# Mutating a minibinder against an MmcQ/YjbR family protein

The target is an MmcQ/YjbR family DNA-binding protein from a Chloroflexota bacterium.

Target sequence: MNRNDVADLCESLPGSWPDSPWGEDDLVYKLGNRNADGKGGKIFCFVGGGSTGSRPHAISLKADPAIVPALHQQYEAVTFPSYLNKSHWVAITLESDLPDDELEELIVDSYERILSSFSKKQQRLIRGAE

Starting binder sequence: MTEEEEEEEEERFFKRLAKSLKKHAGNGKPARIVLALIERYLKNRRARRRRTRRRNRIIRRLIRKLLARNEELFSFIDPGFRRYLRIYR

Predicted structure:
């Protein structure tokens, strides 16, 4: 999966919306309420810059702290994120040793973890209304 | 064999593996990682929520891959359950 494939998967998830908090190329996907100024929500995937030519490209995902050490141990693709809590987030180099079906499961798991941080009422609104 | 029977057998396997690792493996990092995964797997089984099946699928896969790569941890697996790793490799 490349950067565009990750973005497409993120866009397909119920209630997901894109934001670029650090400029045009710094794409993230969020859940929850948008403020009138376009801020708010909680990030479940940092997709990052696309046009800068950074290689290899990496995304960041929230993960269960019980699985984070196992991911680092098993995959060279899994690295430490630069500015996120290293116990709850992982950076994943795209097109490396992590299989595509496993990457998709991790993206969906990150989505579900962020979703679960909202009230049950908000979870229903995010999943069912949108 | 039904999915429920497979999950029950898997749960029994992970309980025995955790017991063996606590008894025979030291405080080495690979053993601690697998024990933490097993504890989370069992917690998710008790929670009985639909999304915990995805989480347990992720956990199960990581346990198998870590055990397959670590000969010392593999040596603590009950011989009668080594076929489990072959089935899921």

All structures and binding effects described here are predicted by computer, and none has been measured.

1. What does L37Q+R57Q+K65Q do to the starting binder? The calculation strongly disfavors it and finds no reliable placement on the target. Binder Leu37 originally rests against target Ile67 and Ala70, while binder Arg57 and Lys65 form salt bridges with target Glu105 and Glu102. Glutamine is polar but uncharged, so it probably fills neither role.

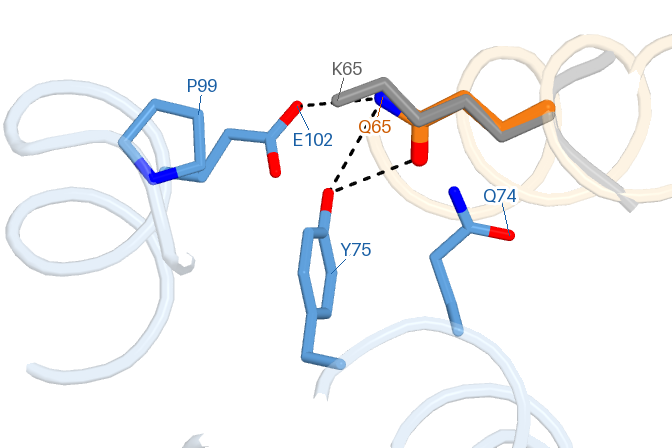
K65Q is shown with the old side chain in gray, the new one in orange, and target Gln74, Tyr75, Pro99 and Glu102 in blue. Here and below, any dashes link polar atoms that lie close in one sampled model; the text counts only contacts that most of the models share.

2. How does R55A+R57K+L62T compare with the start? It is heavily disfavored. Binder Lys57 preserves the salt bridge to target Glu105, but binder Ala55 loses the one to target Asp109. Binder Thr62 trades leucine's packing against target Ile67, Ala70, Leu71 and Gln74 for a backbone hydrogen bond with Gln74, likely poor compensation for uncovering a hydrophobic patch.

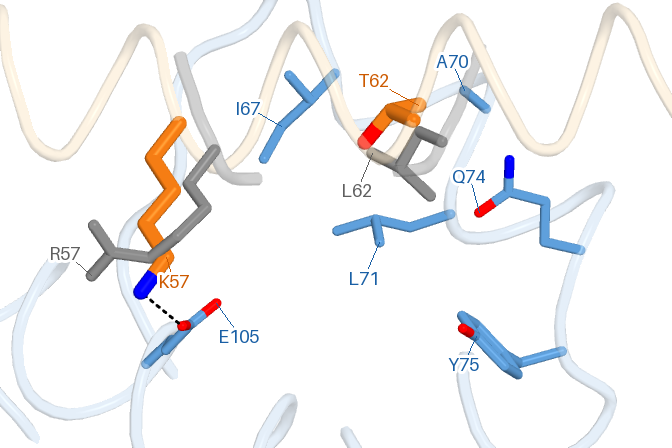
L62T and R57K appear with target Ile67, Ala70, Leu71, Gln74 and Glu105.

3. What about L37Q+I58V+R61V? This mutant is disfavored by a wide margin, and its position is uncertain. In the start, binder Ile58 lies against target Glu105, Leu106 and Asp109, and binder Arg61 pairs with target Glu102 and Glu105. Valines would offer less bulk at the former site and no charge at the latter.

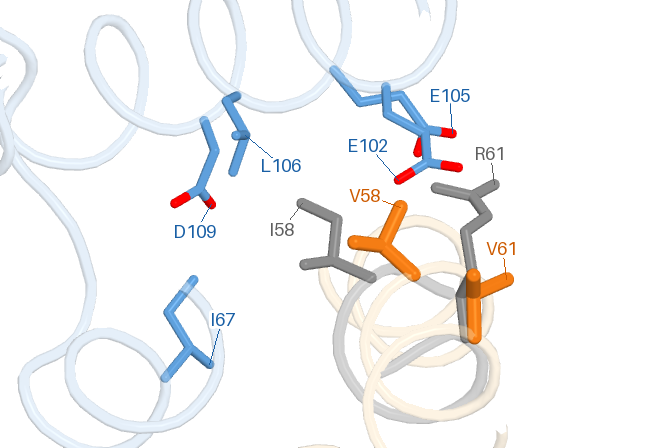
I58V and R61V are overlaid on the earlier design's pose, beside target Glu102, Glu105, Leu106 and Asp109.

4. How does I58V+L62I+K65L fare? The calculation strongly disfavors it, leaving no dependable contacts to inspect. Leucine cannot reproduce binder Lys65's hydrogen bond to target Tyr75 or its salt bridge to target Glu102. The other mutations stay hydrophobic but may spoil the fit by changing shape.

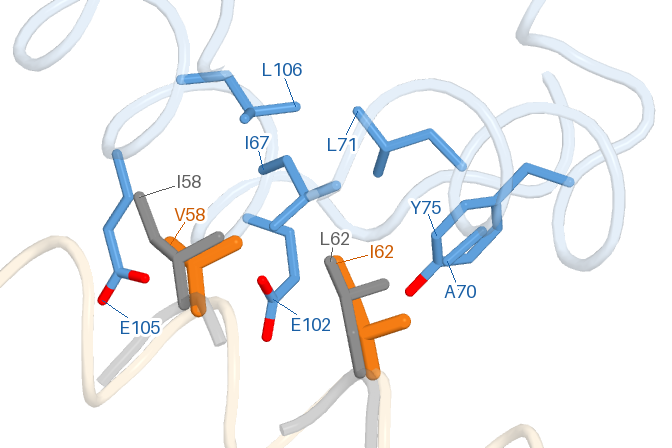
L62I and I58V are drawn among target Ile67, Ala70, Leu71 and Leu106.

5. Does I33M+R40F+L66F help? No, it is strongly disfavored, although each new side chain keeps its target neighbors. Binder Phe40 cannot form a salt bridge with target Asp64, and binder Arg55 and Arg61 lose theirs to target Asp109 and Glu102. Lost charge pairing is a plausible cause.

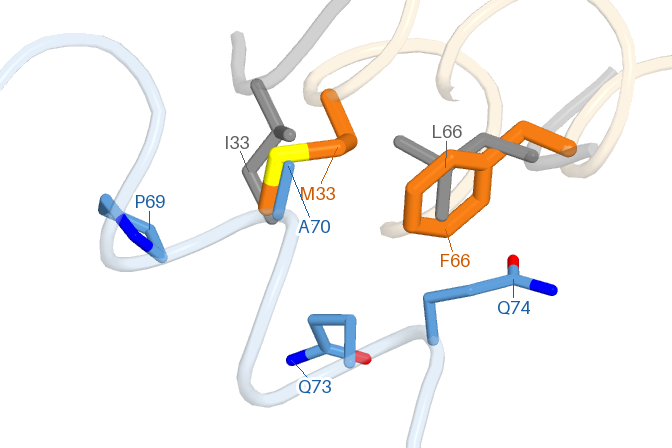
I33M and L66F are shown near target Pro69, Ala70, Gln73 and Gln74.

6. What happens with L37E+R51N+R55K? The start is greatly favored over this mutant, which cannot be placed with confidence. One suspect is binder Glu37, which would bring a negative charge against the nonpolar target residues Ile67 and Ala70.

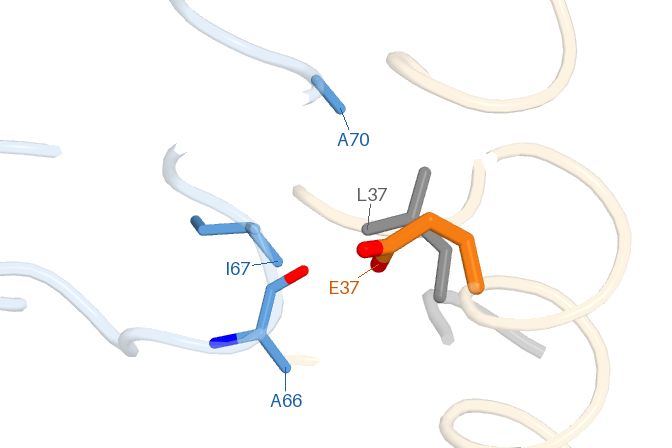
L37E appears beside target Ala66, Ile67 and Ala70.

7. Where does R40L+R57N+L62V land? It is sharply disfavored, with no trustworthy model of the complex. The mutations remove the binder charges that pair with target Asp64 and Glu105 and shorten the side chain that reaches target Leu71. Any of these could contribute.

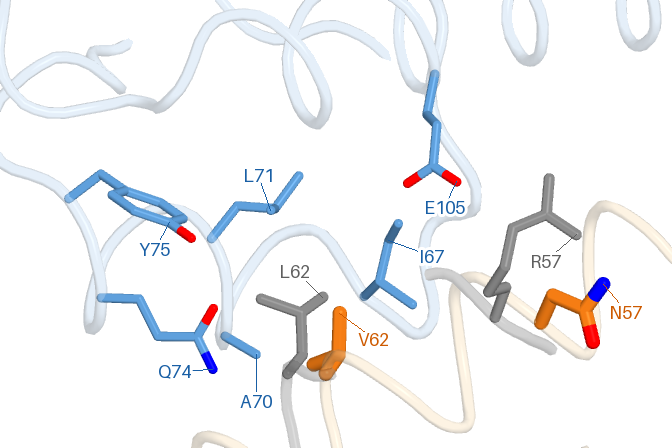
L62V and R57N are drawn with target Ile67, Ala70, Leu71 and Glu105.

8. Is A36S+L37Y+R69K an improvement? The calculation disfavors it heavily and settles on no clear arrangement. Binder Ala36 only grazes target Ala66 in the start, while binder Arg69 hydrogen-bonds to target Gln74. Tyrosine may fit poorly in binder Leu37's place against target Ile67 and Ala70, though its effect is not isolated.

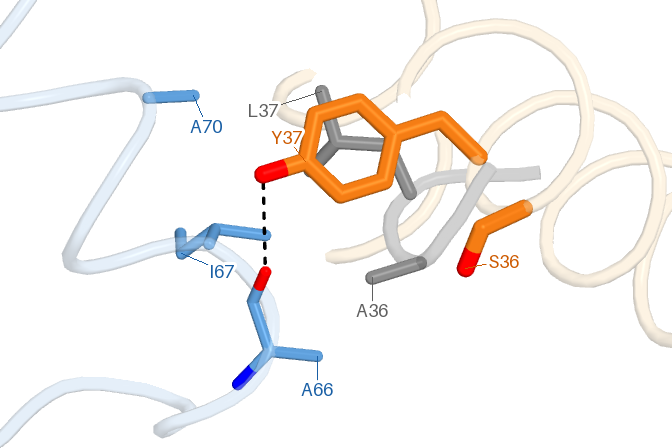
L37Y and A36S are shown next to target Ala66, Ile67 and Ala70.

9. What comes of R54I+I58V+L62M? It is strongly disfavored, and its contacts cannot be assigned reliably. Binder Arg54 normally lies along target Val108 and Asp109 and forms a salt bridge with target Glu112. Isoleucine lacks that reach and charge, and the accompanying mutations may disturb the central packing.

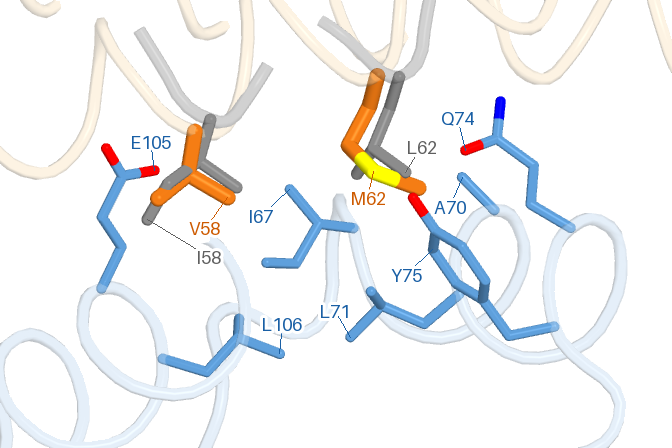
L62M and I58V appear among target Ile67, Ala70, Leu71 and Leu106.

10. How does the calculation treat R55Q+L62H+L66F? It disfavors the mutant by a large margin and yields no convincing complex. Histidine would put a polar ring where binder Leu62 meets the target's hydrophobic patch, a likely mismatch. Phenylalanine would also add bulk beside target Ala70 and Gln73.

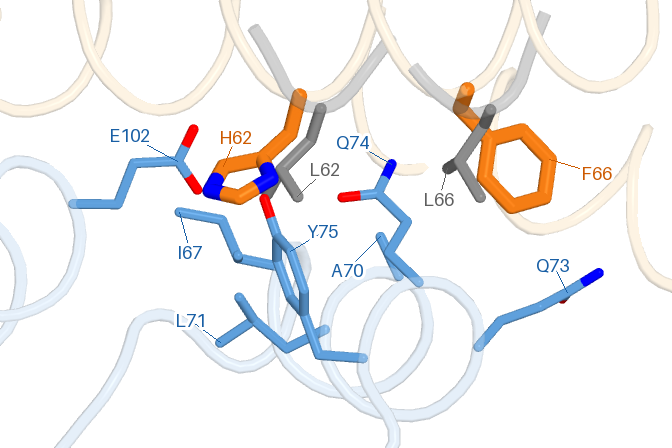
L62H and L66F are drawn near target Ile67, Ala70, Leu71 and Gln73.

11. And R40V+R55Y+L62S? This combination is heavily disfavored and has no well-defined placement, so the start remains the best design so far. Serine is probably too small and polar to replace binder Leu62, and the arginines that pair with target Asp64 and Asp109 are gone too.

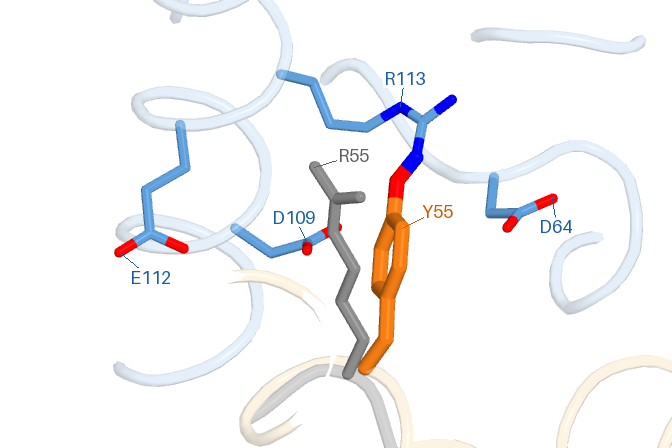
R55Y is shown with target Asp64, Asp109, Glu112 and Arg113.

12. What does R40K+R51S+R55T do? It is favored by the calculation and becomes the best design so far, carrying all three mutations forward. Binder Lys40 keeps the salt bridge to target Asp64, and binder Ser51 only brushes target Glu112. Binder Arg55 pairs with target Asp109 but sits close to the positive target Arg113, whereas its replacement, Thr55, hydrogen-bonds to both. Easing that repulsion while keeping polar contacts may help, as may binder Ile58's new contact with target Ile67.

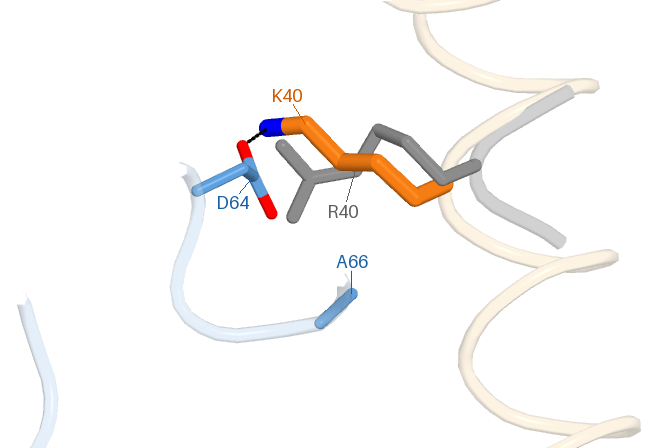
R40K appears beside target Asp64 and Ala66.

13. On this new background, how does K40Q+R54E+K65S perform? It is strongly disfavored. The salt bridges to target Asp64, Glu112 and Glu102 all disappear, although binder Ser65 finds a hydrogen bond to target Gln74. Binder Glu54 still touches target Val108 and Asp109, but its negative charge probably suits this acidic surface poorly.

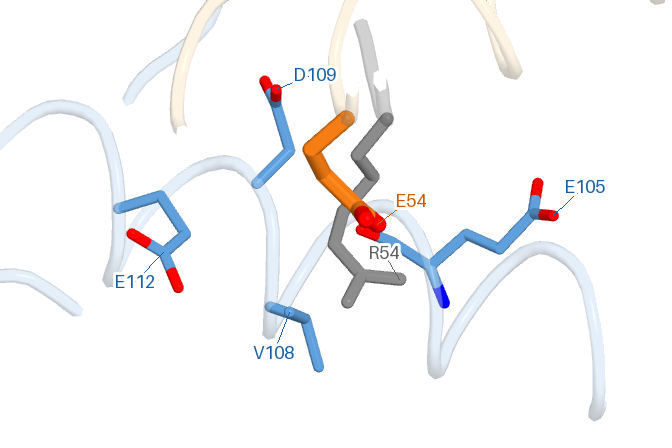
R54E is drawn with target Glu105, Val108, Asp109 and Glu112.

14. What is the effect of K29N+S51N+I58R? The best design so far is greatly favored over this mutant, whose docking is unresolved. Binder Lys29 and Ser51 hardly reach the target, whereas binder Ile58 nestles against target Ile67 and Leu106. A long, charged arginine there seems the likeliest problem, despite the acidic residues nearby.

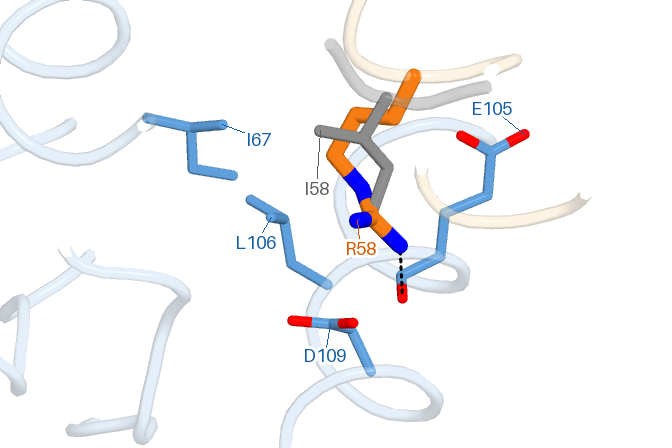
I58R is shown among target Ile67, Glu105, Leu106 and Asp109.

15. How about K40Q+S51R+T55R, which restores two original arginines? The calculation disfavors it. Binder Gln40 stays against target Asp64 without a salt bridge. Binder Arg55 regains its pairing with target Asp109 but again approaches target Arg113, and binder Arg51 comes near target Arg127. Lost attraction and added repulsion could both matter.

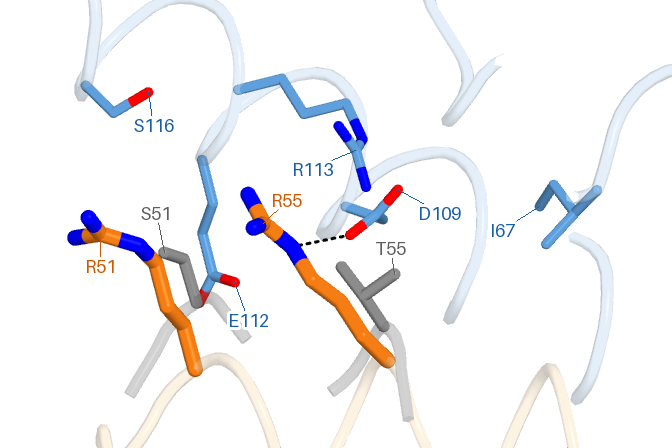
T55R and S51R appear with target Asp109, Glu112, Arg113 and Ser116.

16. Does G28N+P30V+R69K help? Yes, it is favored, and these mutations join the best design so far. Binder Val30 rests against target Gln73, where proline makes no steady contact, and binder Leu62 picks up contact with target Ile67. Binder Asn28, in a loop, has no steady partner, while binder Lys69 gives up arginine's hydrogen bonds to the backbone of target Gln73 and Gln74. The new packing, or removing proline from a helix, may outweigh that loss.

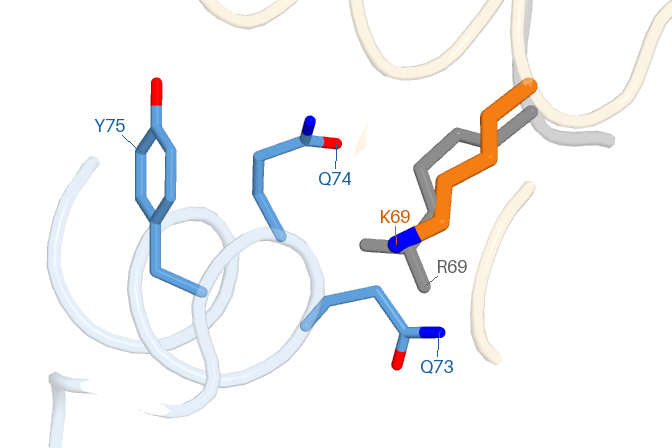
R69K is drawn beside target Gln73, Gln74 and Tyr75.

17. What follows from I63V+E72F+R82K? It comes out about level, neither favored nor disfavored, and is not kept. None of these binder positions consistently touches the target before or after, which may explain the result. Binder Lys69 gains a hydrogen bond to the backbone of target Gln74 without evident benefit.

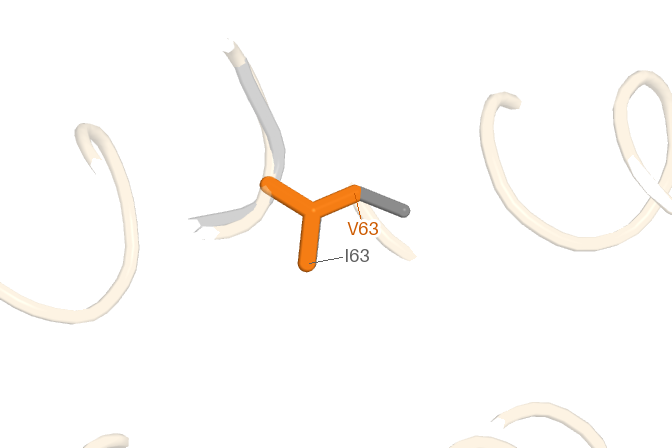
I63V is shown with no target residue close enough to draw.

The overall best design carries G28N+P30V+R40K+R51S+R55T+R69K. The calculation strongly favors it over the start and predicts its interface with confidence.

Final binder sequence: MTEEEEEEEEERFFKRLAKSLKKHAGNNKVARIVLALIEKYLKNRRARRRSTRRTNRIIRRLIRKLLAKNEELFSFIDPGFRRYLRIYR

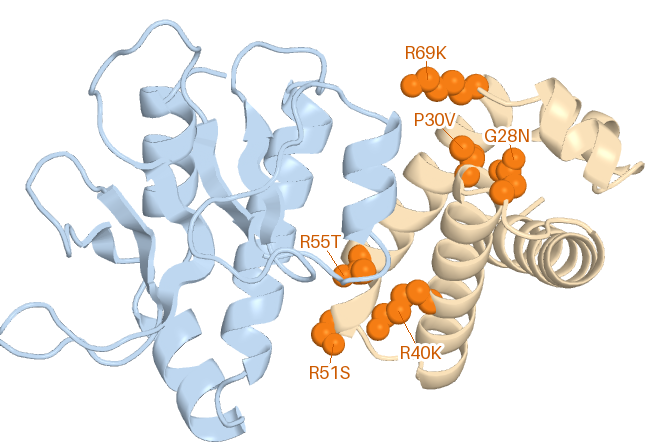
The final complex shows the target in pale blue and the binder in pale orange, with side chains that differ from the start as orange spheres.

What does this target want from a binder? Every mutant changes three residues at once, so lessons about single positions are inferences. The predictions favor a hydrophobic center, with binder Leu37, Ile58 and Leu62 covering target Ile67, Ala70, Leu71 and Leu106, supported by binder Val30, Ile33, Ile59 and Leu66. Every mutant that alters Leu37, Ile58 or Leu62 is strongly disfavored, even when the replacement is conservative.

Around that center, the predictions favor long, positive side chains facing the target's acids: binder Lys40 with target Asp64, binder Arg54 with target Glu105 and Glu112, binder Arg57 and Arg61 with target Glu105, and binder Lys65 with target Glu102. Where the target has arginines of its own, they lean toward small, neutral, polar residues such as binder Ser51 and Thr55. The changes they suggest avoiding are reshaping the hydrophobic center, making it polar, neutralizing or reversing those salt bridges, and placing positive charge beside target Arg113.